The surface this nanobody covered on its target, a PqqD family protein from Microcoleaceae, ran along an exposed β-strand, with a hairpin and its acidic turn on one side and the end of a helix on the other. Predicted structures and interface scores were the source of every contact and outcome here; nothing was measured.

Target sequence: MPKFYIPKYVTTTILEDVIILMDLRKNTYYALKDSAVEFWQALEKYDSFDLAINEVSKSYNASKDVIKKDMENFVFSLLKAGLLDRRPTGI

Starting nanobody, numbered sequentially along the chain: QVQLVESGGGSVQAGGSLRLSCAASGNPSSLDLLGWFRQGPGKEREGVASILVEYNKTYYTDSVKGRFTISQDNAKNTIYLQMNSLKPEDTAMYFCAGVKGSLISIFPEDNMAYWGRGTQVTVSS

At the start, CDR3 paired with the target strand, its Ser102, Ile104 and Ile106 making backbone hydrogen bonds to target Lys33, Ala31 and Tyr29 respectively. CDR2 covered the hairpin, while binder Asp32 and Glu54 formed salt bridges with target Lys33. Each design was built on, and compared with, the best one so far, called the template.

The binder was first changed by T58P, L103F and S105R, and predicted binding improved. In CDR3, Phe103 kept leucine's contacts with target Tyr30, Leu32, Ser77 and Leu78 and also reached Leu83, suggesting that the larger ring filled this mostly hydrophobic patch better. Arg105 lay against target Tyr30 as serine had, and Pro58 in CDR2 made no steady contact. Although binder Glu54 now sat near the like-charged target Asp17, all three mutations entered the template.

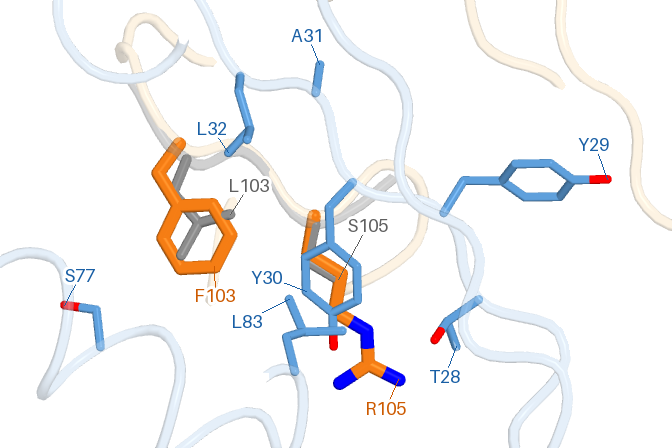
L103F and S105R near target Tyr30, Leu32 and Leu83, with old side chains gray, new ones orange and target residues blue. The close-ups each come from a single predicted structure, whose polar contacts are dashed; the discussion ignores those that don't recur across predictions.

With G101L, S102I and I104D in CDR3, the prediction came out far worse than the template. No reliable pose emerged. Binder Gly101 had only grazed target Lys33, but Ser102 and Ile104 had supplied strand-pairing hydrogen bonds. Extra bulk or a partly buried charge may have disturbed that pairing.

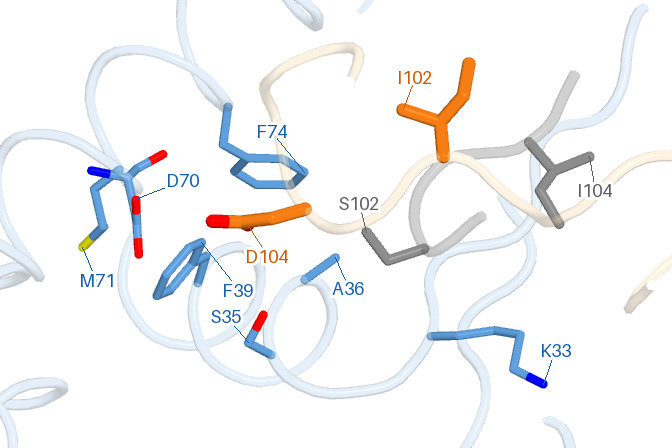
I104D and S102I laid onto the template pose, near target Lys33, Ala36 and Phe74.

The variant with D32Y, L52Y and R105T showed a large loss in predicted affinity. It could not be placed with confidence. Tyrosine removed the CDR1 charge that had paired with target Lys33, and a second tyrosine may have been too big where binder Leu52 had met target Ala31. Threonine also shortened the side chain facing target Tyr30.

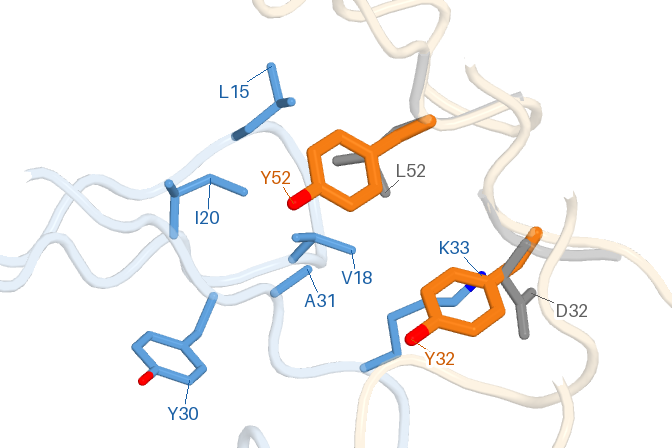
L52Y and D32Y laid onto the template pose, near target Ile20, Ala31 and Lys33.

CDR2 was changed by Y55K, K57R and Y59L, which impaired predicted binding. Lys55 and Arg57 gained salt bridges to target Asp17 and Glu16 respectively. However, Lys55 lost tyrosine's packing against target Leu15 and Glu16, and Leu59 gave up target Tyr29, only brushing Ile20. Exposed ion pairs compete with water, and these apparently did not pay for the lost packing.

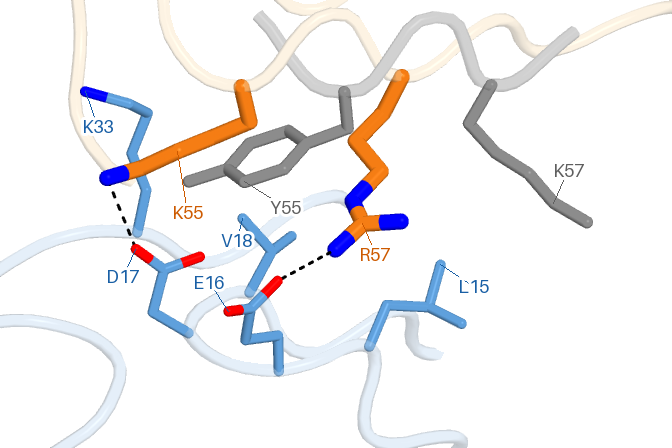
Y55K and K57R beside target Leu15, Glu16 and Asp17.

Set against the template, Y55W, Y59S and F103N gave a far worse prediction. The complex had no dependable pose. Three aromatic contacts had been altered together: tryptophan lacked the hydroxyl of binder Tyr55 at the hairpin, serine offered little to target Tyr29, and polar asparagine was probably a poor partner for the target's leucine-rich patch.

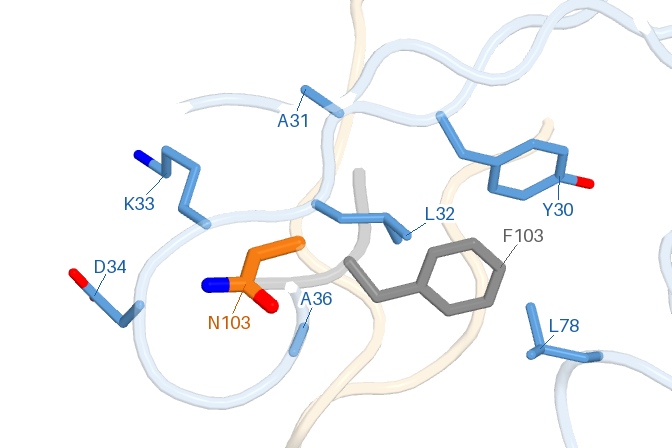
F103N with target Tyr30, Leu32 and Leu78.

For D32L, Y59S and F103P, computed affinity fell sharply. Again the binder's placement was uncertain. Leu32 in the binder could not form a salt bridge with target Lys33, and the rings at 59 and 103 were gone. Proline may also have distorted CDR3 between two of its strand-pairing residues.

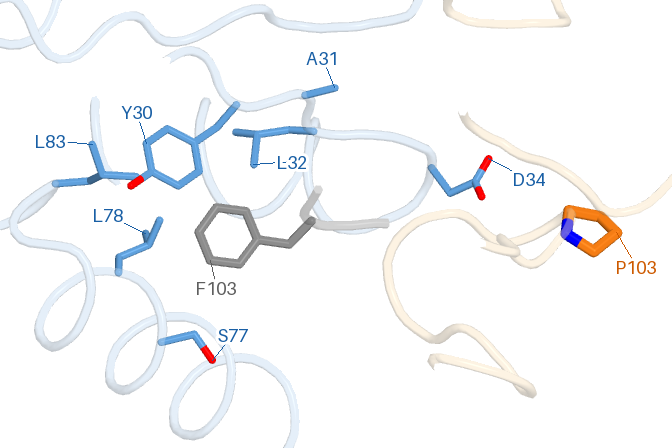
F103P laid onto the template pose, near target Tyr30, Leu32 and Leu83.

The binder was changed by F103L and R105S, and predicted binding weakened. Leu103 no longer reached target Leu83, while Ser105 still touched target Tyr30. Because this restored two starting residues but kept Pro58, it showed that the proline alone did not account for the earlier gain. It did not separate Phe103 from Arg105.

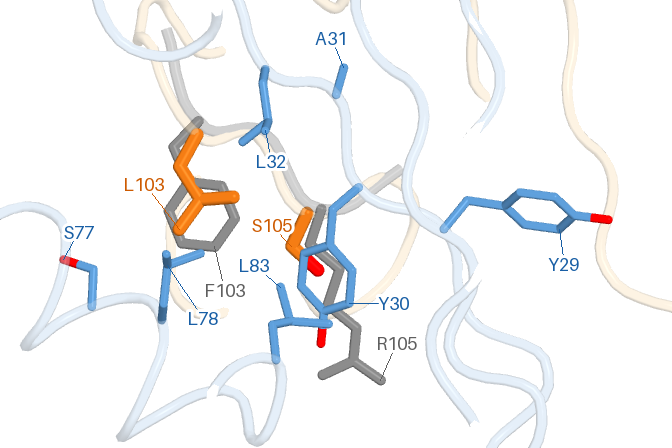
F103L and R105S near target Tyr30, Leu78 and Leu83.

E54Q, Y55Q and Y59L in CDR2 were predicted to bind about as well as the template, which stayed unchanged. Gln54 lost the salt bridge to target Lys33 but also the repulsion from Asp17. Gln55 covered less of the hairpin, yet hydrogen-bonded to both of those target residues, and Leu59 again lost target Tyr29. Gains and losses plausibly cancelled, so none of the three original side chains was indispensable.

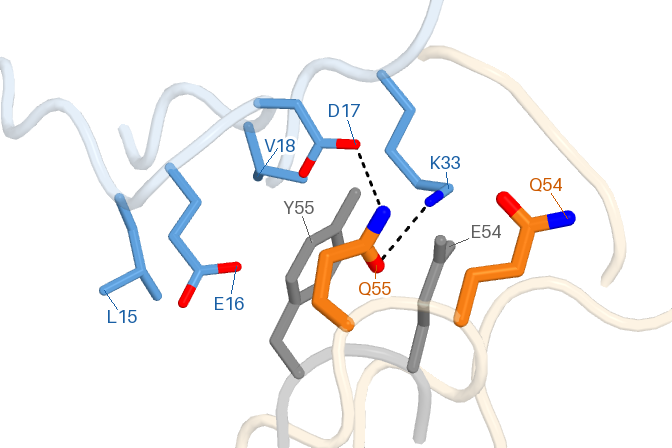
Y55Q and E54Q near target Asp17, Val18 and Lys33.

The variant with P28I and S102T gained predicted affinity. Thr102 kept serine's backbone hydrogen bond to target Lys33 and added packing against that residue, presumably through its extra methyl group. Binder position 28 in CDR1 had no steady contact before or after, though an effect on loop shape was possible. Both mutations joined the template.

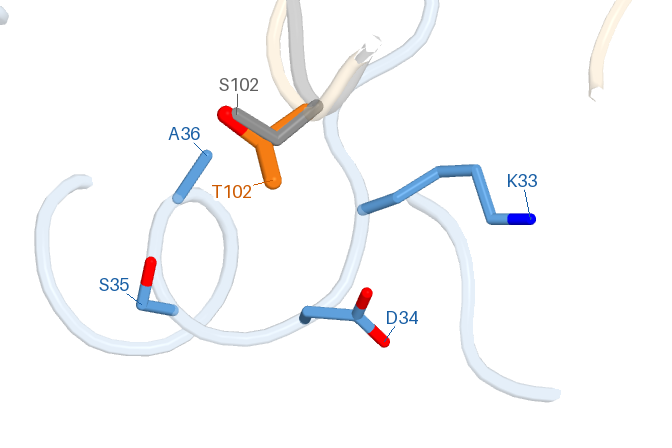
S102T beside target Lys33, Asp34 and Ser35.

Changing the binder by L52V and F107M greatly impaired predicted binding. No trustworthy pose was found. In the template, Leu52 rested on target Ala31 and Phe107 made a backbone hydrogen bond to target Tyr29. Valine may have been too short, but the contacts did not explain so large an effect from such mild changes.

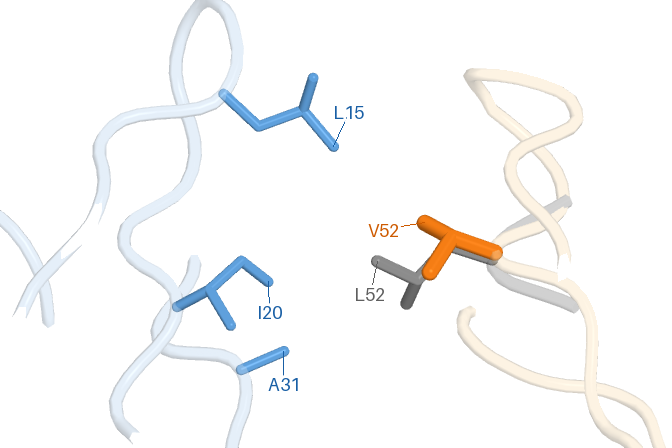
L52V laid onto the template pose, near target Leu15, Ile20 and Ala31.

With E54V and T102V, the prediction was far worse than the template's. The pose could not be trusted. Both mutations stripped polar groups from around target Lys33: the carboxylate of binder Glu54 and the hydroxyl of Thr102. Since glutamine had been tolerated at 54 in another combination, polarity may have mattered more than charge there.

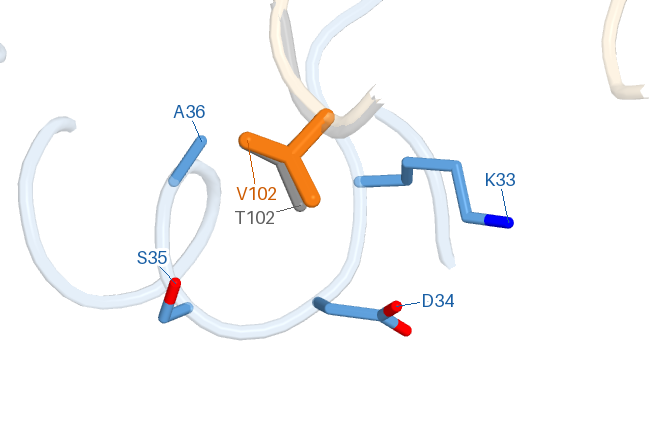
T102V near target Lys33, Asp34 and Ser35.

The E54Q, T102Q and F103H variant suffered a large drop in predicted affinity. It had no convincing pose either. The earlier tolerance of Gln54 pointed suspicion toward CDR3, where Gln102 was longer than the threonine against target Lys33 and His103 brought a polar ring to the hydrophobic patch.

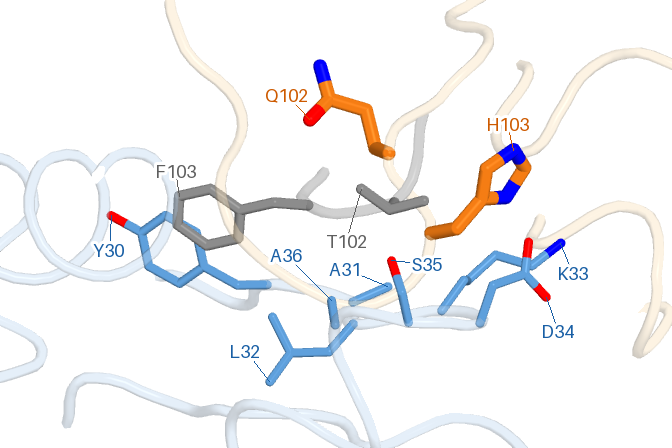
F103H and T102Q laid onto the template pose, near target Tyr30, Leu32 and Lys33.

The binder was changed by L52Y and I106W, and predicted binding deteriorated badly. The modelled placement was unreliable. Binder Ile106 had hydrogen-bonded to target Tyr29 and nestled against Tyr29, Tyr30 and Ala31, with binder Leu52 also on that alanine. Two large rings probably crowded this close fit.

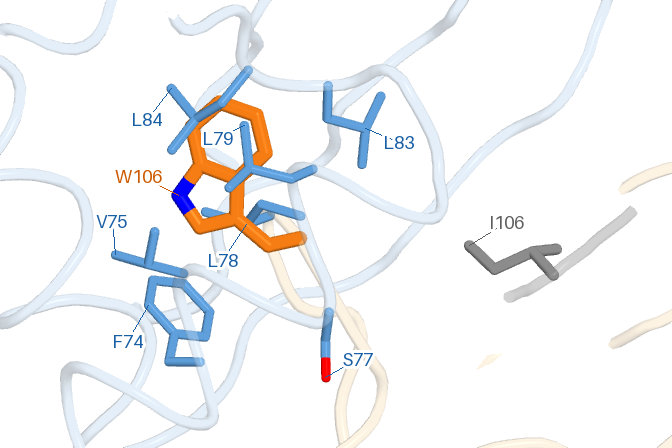
I106W laid onto the template pose, near target Phe74, Leu78 and Leu83.

Compared with the template, Y55D and F107Y gave a far poorer prediction. The binder settled in a different pose. Asp55 left the hairpin for a salt bridge with target Lys33, perhaps repelled by target Glu16 and Asp17. Tyr107 lost the backbone bond to target Tyr29 and only skimmed Ser77.

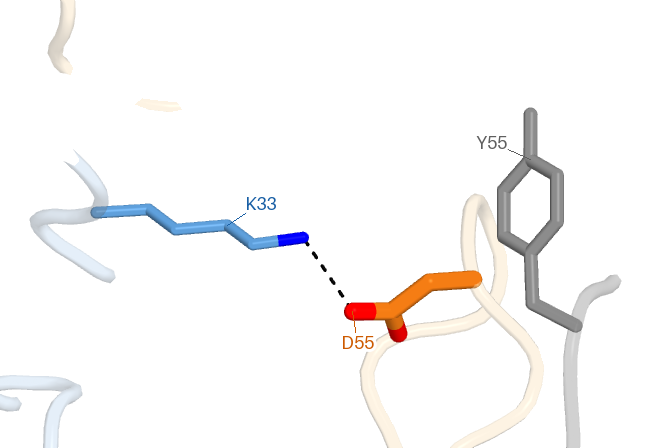
Y55D with target Lys33, the old binder laid onto the new pose.

For F103L and R105T, the loss in computed affinity was large. Leu103 held on to target Tyr30, Leu32 and Leu78 but lost Ser77 and Leu83, while Thr105 still met target Tyr30. As with the earlier reversion, smaller side chains at these two positions seemed to cover the patch less well.

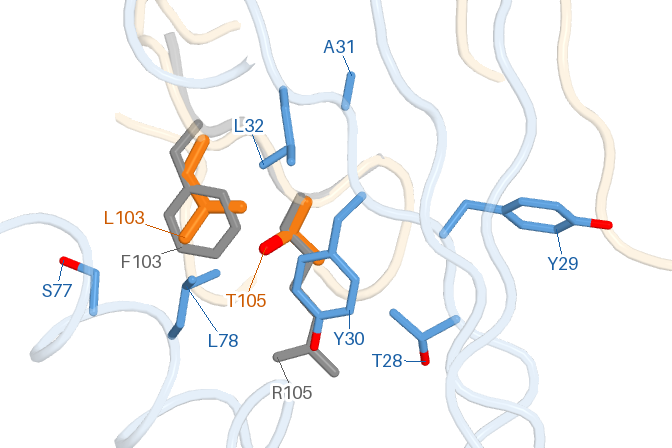
F103L and R105T near target Tyr30, Leu32 and Ser77.

The binder was changed by L34M, F107G and P108D, and predicted binding improved greatly. Met34 in CDR1, like the leucine before it, made no steady target contact. Gly107 lost the backbone bond to target Tyr29, Asp108 lost proline's packing on target Thr28, and binder Tyr55 stopped packing against target Asp17. These losses did not explain the gain, although a more flexible CDR3 might have seated the paired strand better. All three mutations were kept.

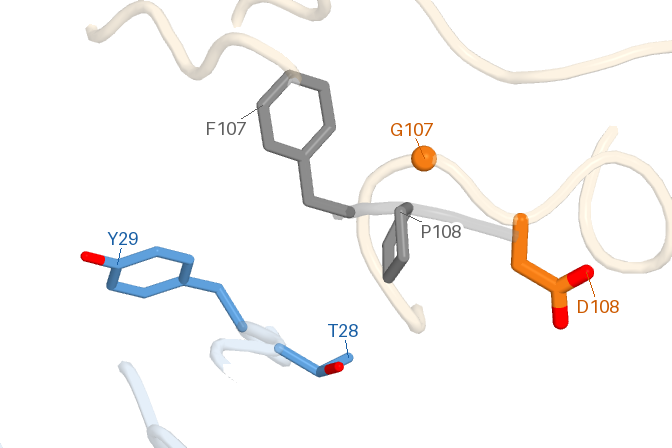
F107G and P108D near target Thr28 and Tyr29.

That design was the best overall, with a confidently modelled interface and far better predicted binding than the start. It carried P28I, L34M, T58P, S102T, L103F, S105R, F107G and P108D.

Final sequence: QVQLVESGGGSVQAGGSLRLSCAASGNISSLDLMGWFRQGPGKEREGVASILVEYNKPYYTDSVKGRFTISQDNAKNTIYLQMNSLKPEDTAMYFCAGVKGTFIRIGDEDNMAYWGRGTQVTVSS

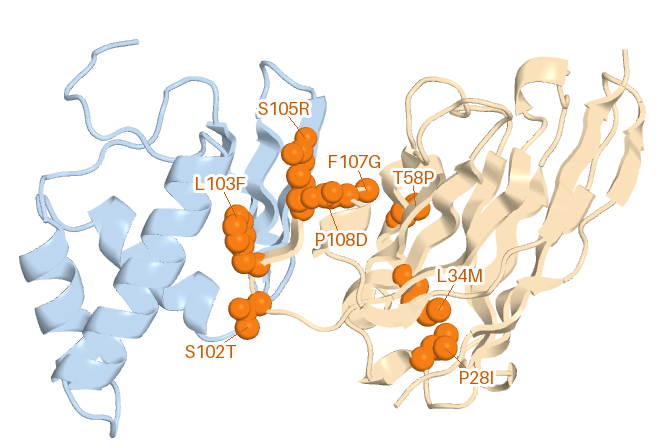
The final complex, target pale blue and binder pale orange, with side chains that differ from the start as orange spheres.

Bearing in mind that no mutation was tested alone, the predictions favored a CDR3 paired with the target strand through the backbones of binder 102, 104 and 106, with threonine at 102 and isoleucine retained at the other two. They favored phenylalanine at 103 for the patch around target Leu32, Leu78 and Leu83, together with a long arginine at 105 across target Thr28 and Tyr30. Around target Lys33, they preferred binder Asp32 and an acidic or polar residue at 54. Binder Tyr55 and Lys57 covered the hairpin and Tyr59 met target Tyr29, though some substitution was tolerated at 55 and 59, and binder 107 and 108 needed no target contact.

The changes to avoid, on the same predictions, were polar residues or proline at binder 103, charge or extra bulk in the strand-pairing positions, replacing Leu52, putting an acid at 55, and surrounding target Lys33 with hydrophobic side chains.